# A nanobody against a SEC-C motif-containing protein

The target, a SEC-C motif-containing protein from Actinomycetes: MSQNTDNGLRCPCGTGETYGQCCGRFHAGSAAPTAEALMRSRYCAYALLARDPHRFGAYLHETWDPATRPALAELREPGPEWVRLQILGTTGGPFDDTATVEFVALYRDDDGARHRMHEHSRFRREGGPWLYIDGDVR

The starting nanobody: QVQLVESGGGLVQAGGSLRLSCAASGSTISTYYVGWYRQAPGKQRDFLAVISSRGNTNYADSVKGRFTISRDNAKNTAYLQMNSLKVEDTAVYYCAAGWAGLSLRLYWGQGTQVTVSS

The binder's CDR3 loop sits in an aromatic pocket formed by target Y43, Y46, W82 and F103, beside an acidic rim carrying E74 and E77. CDR2 lies along the target's end segment, D134 to R138. Numbering is sequential along each chain and follows no antibody scheme, and every mutation is in the binder. All structures and binding effects here come from a prediction model, not from experiments.

## The pocket and its surroundings

What do S53R, G101L and L104Y do to the starting design? S53 grazes target D134, G101 makes backbone hydrogen bonds to target E119 and Y132, and L104 rests against target P80, W82, Y107 and M117.

Computed binding goes down, and the mutations are dropped. The binder cannot be placed reliably, so crowding by the larger side chains is only a guess.

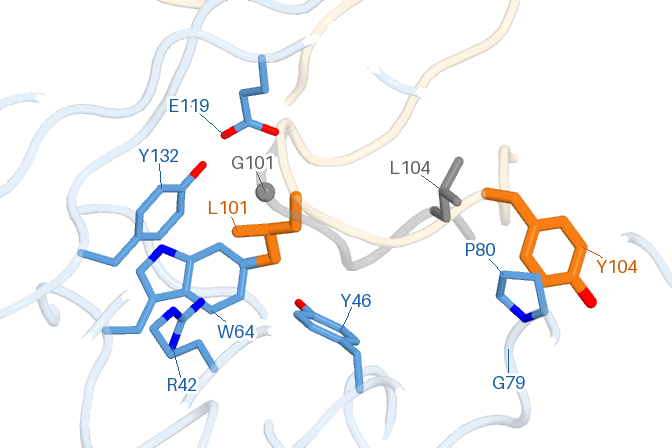
G101L and L104Y near target Y46, P80, E119 and Y132, with old side chains gray, new ones orange and target residues blue. Throughout, dashed lines are the polar contacts of just the one model drawn; the description keeps to bonds found in a majority of the models.

How does the starting design respond to N56M, L102I and S103H? N56 lightly touches target R122 and D136, L102 nestles among target Y43, Y46, W82, F103 and M117, and S103 leans on target Y46.

This variant is a poorer predicted binder and is set aside. Its position is uncertain, though isoleucine, which branches close to the backbone, may fit the pocket less well than leucine.

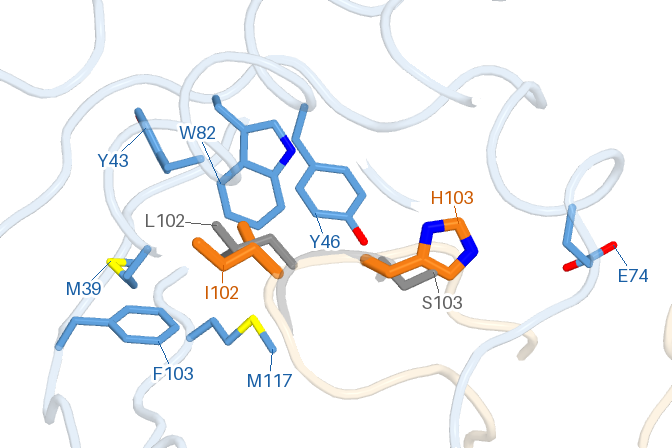
L102I and S103H with target Y43, Y46, E74 and W82.

What follows from Y33F, R54Y and G101E? Y33 touches target V137, R54 forms a salt bridge with target D134 near the like-charged R122, and G101 bonds to target E119 and Y132.

Predicted affinity is about unchanged, so the starting design stays. F33 still touches V137, while Y54 lies against target T68 and I133. E101 keeps the backbone bonds and adds a salt bridge to target R42 and a hydrogen bond to target Y46. Those gains may be offset by losing the D134 bridge and the hydrogen bond from binder Y107 to target E74.

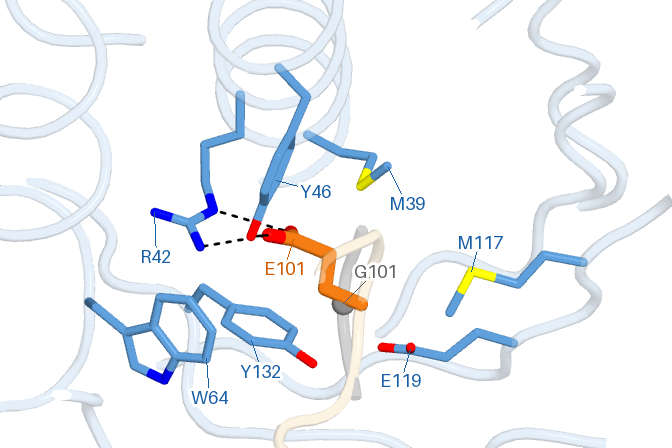
G101E with target R42, Y46, E119 and Y132.

What if G101E comes with T31S and L102V instead? T31 rests on target T68, G101 bonds to target E119 and Y132, and L102 occupies the aromatic pocket.

The result is expected to be a weaker binder and is not kept. No dependable complex emerges. Since G101E was tolerated in other company, suspicion falls on T31S or on valine being too short for the pocket.

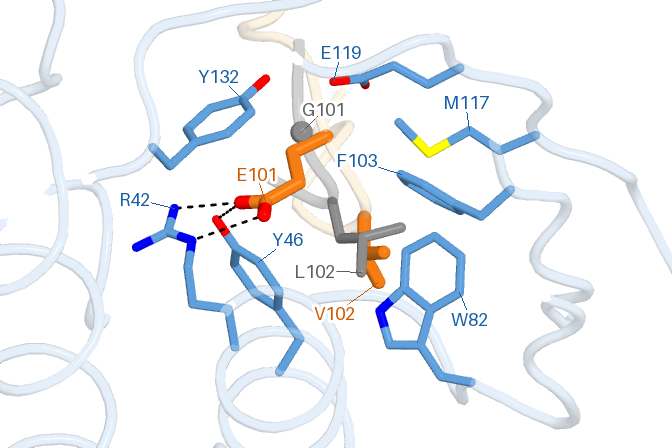
L102V and G101E with target R42, Y46, W82 and F103.

How do V50Q, S52Y and L102I fare? V50 skims target V137, S52 skims target G135 and D136, and L102 sits among the pocket's rings.

Predicted affinity decreases, and the starting design stands. There is no trustworthy placement to inspect. The result again fits a pocket unsuited to isoleucine, but the CDR2 mutations could also be responsible.

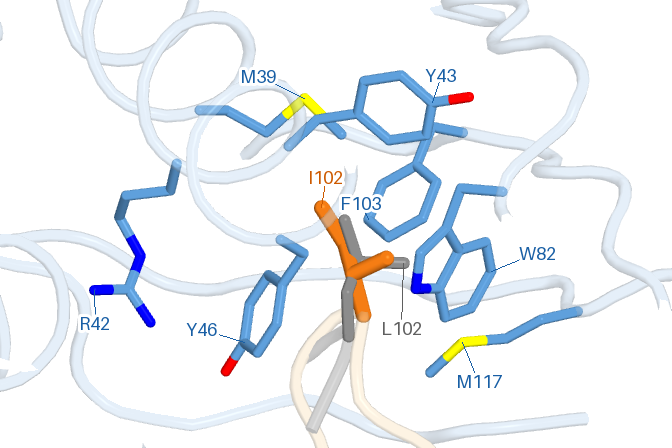
L102I with target Y43, Y46, W82 and F103.

## The end segment and the acidic rim

What happens with S52H, N58Y and A100F? S52 makes slight contact with target G135 and D136, as N58 does with target V137 and R138. A100 lies against target G135.

Computed binding goes down, and none of these is carried forward. The binding geometry is unresolved. Alanine facing a glycine suggests a close approach to the target backbone, which may leave no room for a ring.

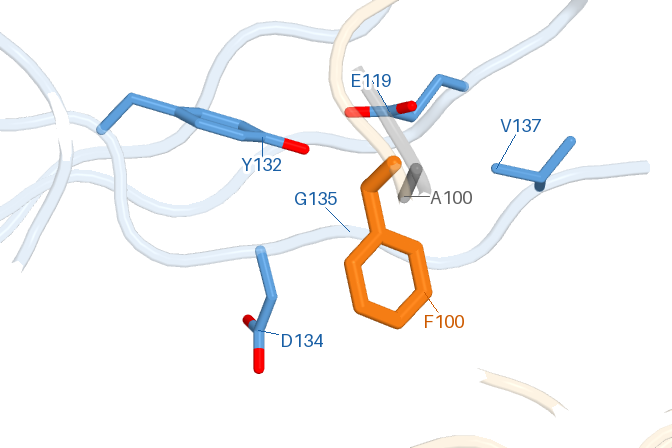
A100F with target Y132, D134, G135 and V137.

What is the effect of W99R, L102F and S103R? W99 lies on target W64, P70 and E74, L102 sits in the pocket, and S103 touches target Y46.

This variant is expected to be a stronger binder and becomes the best design so far. F102 keeps the aromatic contacts and trades target M117 for M39. Both new arginines form salt bridges with target E74, and R103 also bonds to its backbone and runs along target Y46, W64 and L75. Binder R105 loses its bridge to E74, and binder Y107 its hydrogen bond. Ring packing and charge pairing plausibly both help, though their shares cannot be separated.

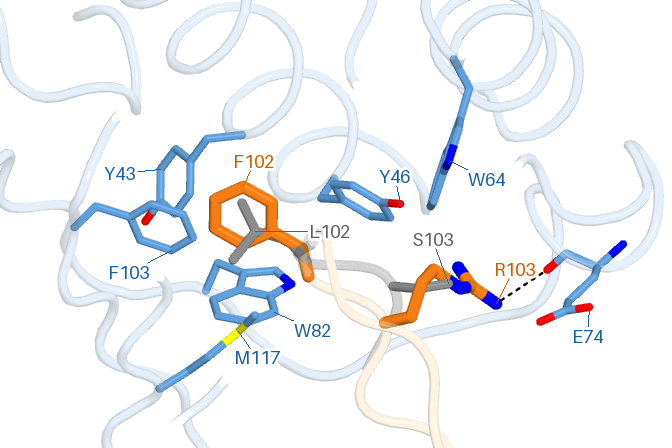
L102F and S103R with target Y46, W64, E74 and W82.

Where do R99W, R103S and R105Y take this new design? R99 and R103 both pair with target E74, while R105 pairs with target E77.

Predicted affinity decreases, so the arginines stay. The binder shifts: W99 meets target P70 and E74, S103 hydrogen-bonds to target Y46, and Y105 touches target Y107. With F102 still present, the decline suggests that salt bridges to the rim matter as a group.

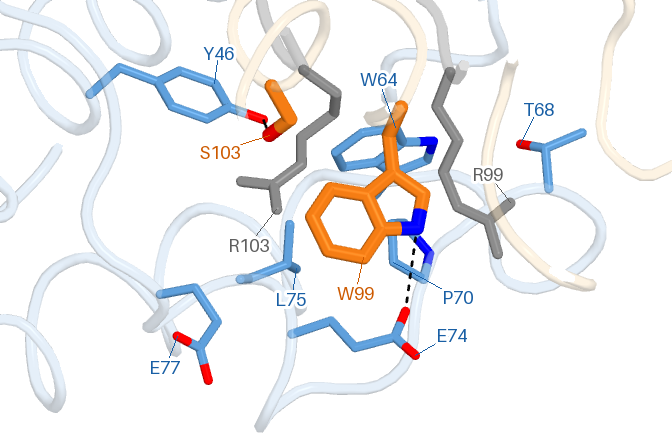
R103S and R99W with target Y46, P70 and E74.

What comes of S53T, N58Y and L104I? S53 only brushes target D134, N58 has no steady partner, and L104 contacts target P80, W82 and Y107.

Computed binding goes up, making this the best design so far. T53 hydrogen-bonds to D134, and Y58 lies against target R138 and hydrogen-bonds to it. I104 keeps leucine's neighbors, while binder F102 now also reaches target L85 and A105. The gain may come from a firmer hold on the end segment, better seating in the pocket, or both.

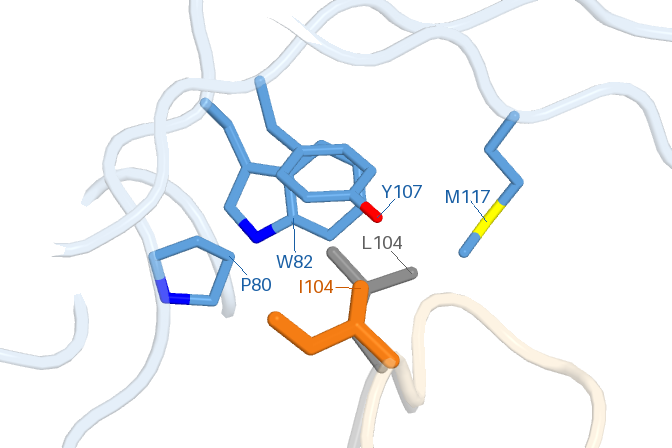
L104I with target P80, W82, Y107 and M117.

## The CDR3 tip and its flanking loops

How does the updated design take Y33F, R54Y and F102Y? Y33 touches target V137, and R54 pairs with target D134 beside R122. F102 is surrounded by target M39, Y43, Y46, W82, L85, F103 and A105.

It becomes a far poorer predicted binder, and the mutations are discarded. No reliable arrangement is found. Y33F and R54Y appeared in a neutral round earlier, so the likeliest cause is burying tyrosine's hydroxyl in a largely nonpolar pocket.

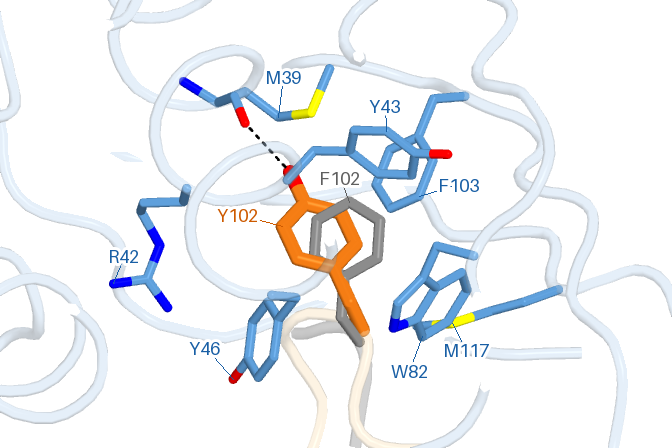
F102Y with target M39, Y43, Y46 and W82.

What about Y58F, A100T and F102H? Y58 hydrogen-bonds to target R138, A100 touches target G135, and F102 fills the pocket.

Predicted affinity decreases sharply, and nothing is kept. Without a credible complex, only chemistry offers reasons: F58 lacks the bonding hydroxyl, T100 adds bulk, and H102 is smaller and more polar than phenylalanine.

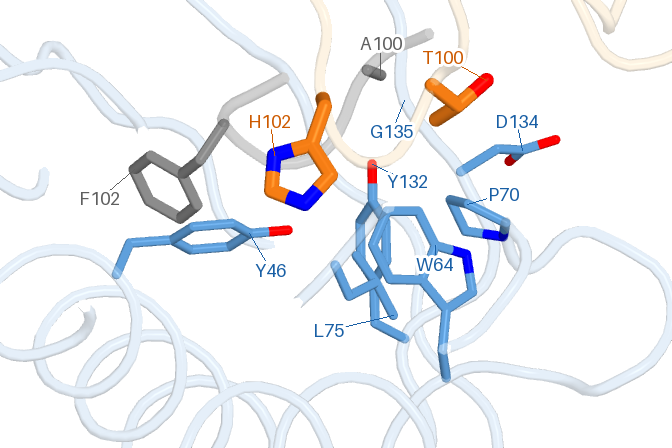
F102H and A100T, overlaid on the earlier design's pose, with target Y46, W64, Y132 and G135.

What do R54T, G101I and R103V bring? R54 pairs with target D134, and G101 makes backbone bonds to target Y46, E119 and Y132. R103 reaches along target Y46, W64 and L75 to E74.

Computed binding goes down steeply, leaving the best design so far unchanged. The binder's position is too uncertain to read, but removing both arginines probably costs their salt bridges, and isoleucine may strain the loop.

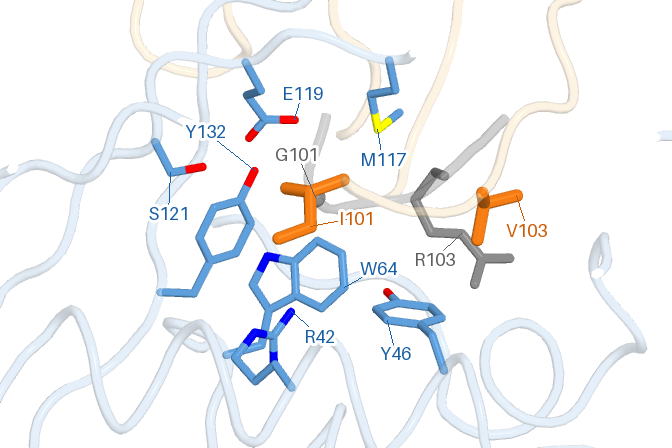
G101I and R103V with target Y46, W64, E119 and Y132.

How do Y33N, R54G and R103S play out? Y33 rests on target V137, while R54 and R103 pair with target D134 and E74, respectively.

The variant is expected to be a much weaker binder and is dropped. N33 bonds to the backbone of target G135, but G54 hardly reaches D134 and S103 merely grazes target M117. Binder S52 and N56 also lose hydrogen bonds to target D136. Short side chains apparently cannot replace the lost packing and charge pairing.

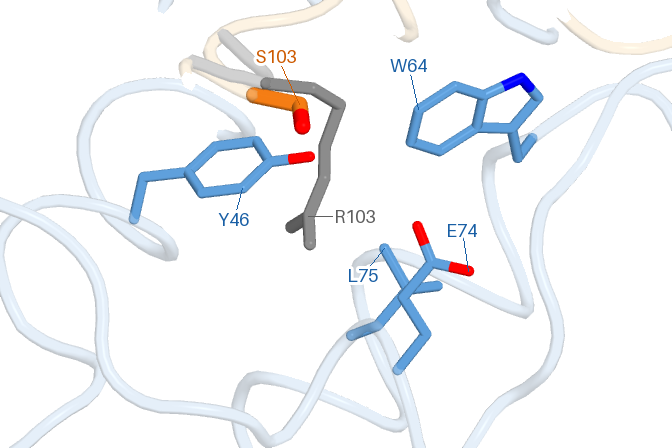
R103S with target Y46, W64, E74 and L75.

What results from N56R, Y58Q and A100N? N56 hydrogen-bonds to target D136, Y58 does so to target R138, and A100 sits against target G135.

Predicted affinity decreases greatly, so these are left behind. R56 gains a salt bridge to D136 but lies near the positive target R122. Q58 touches D136 instead of R138, N100 bonds to the G135 backbone, and binder S52 loses its bond to D136. Repulsion and the lost R138 contact may outweigh the new bonds.

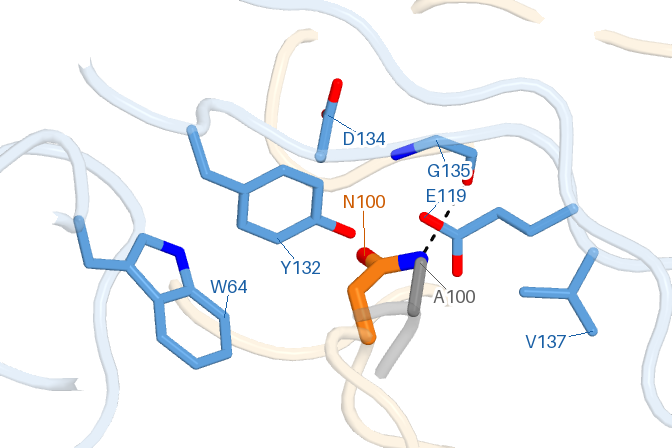
A100N with target Y132, D134 and G135.

What changes with Y33W, G101F and R103V? Y33 contacts target V137, G101 bonds to target Y46, E119 and Y132, and R103 pairs with target E74.

This is a much poorer predicted binder and is not adopted. W33 still touches V137. F101 spreads over target M39, R42, Y46, F103 and Y132 but loses the backbone bond to Y132. V103 reaches only target W64, so losing E74 is a plausible cause, as in other rounds that replace R103.

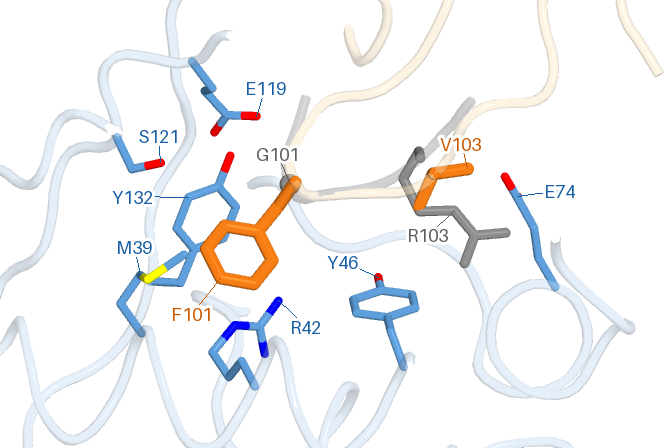
G101F and R103V with target R42, Y46, E74 and Y132.

How does the design fare with Y33T, A100I and F102W? Y33 and A100 rest on target V137 and G135, respectively, and F102 occupies the pocket.

Computed binding goes down by a wide margin, and the mutations are rejected. No convincing placement explains why. Tryptophan may overfill the pocket, or isoleucine may crowd the end segment.

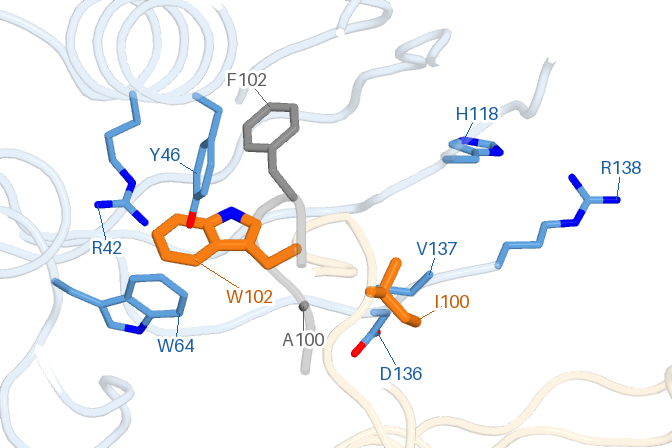
F102W and A100I, overlaid on the earlier design's pose, with target Y46, W64, D136 and V137.

## The whole interface

The best design overall carries S53T, N58Y, W99R, L102F, S103R and L104I: QVQLVESGGGLVQAGGSLRLSCAASGSTISTYYVGWYRQAPGKQRDFLAVISTRGNTYYADSVKGRFTISRDNAKNTAYLQMNSLKVEDTAVYYCAAGRAGFRIRLYWGQGTQVTVSS

It is expected to be a far stronger binder than the starting nanobody, though its modelled interface is only moderately confident.

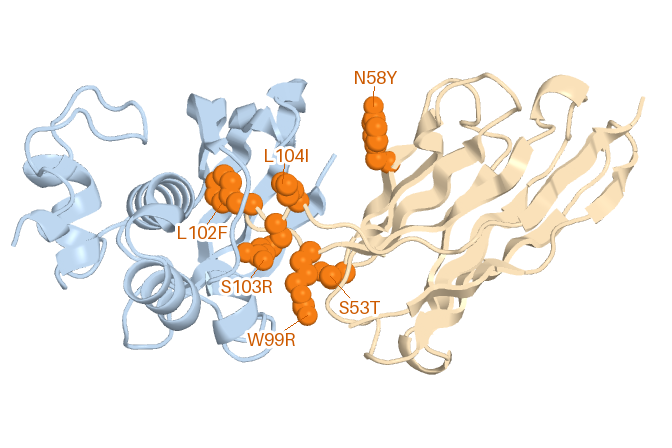
The final complex, with the target pale blue, the binder pale orange and side chains that differ from the start as orange spheres.

Because mutations came in groups, preferences at single positions are inferences. The predictions favor a CDR3 with phenylalanine at 102 in the aromatic pocket, an aliphatic residue at 104 beside it, and arginines at 99, 103 and 105 along the acidic rim. Binder R103 pairs with target E74, and R105 with target E77. Alanine suits binder position 100, and glycine supplies the backbone bonds at 101, where glutamate was also tolerated in one combination.

Along the target's end segment, the predictions favor binder Y33 against V137 and a polar CDR2: T53 and R54 for target D134, S52 and N56 for target D136, and Y58 for target R138. They disfavor designs that enlarge A100, put bulky hydrophobic residues at 101, replace R103 with a short neutral residue, or give position 102 a beta-branched, more polar or oversized side chain.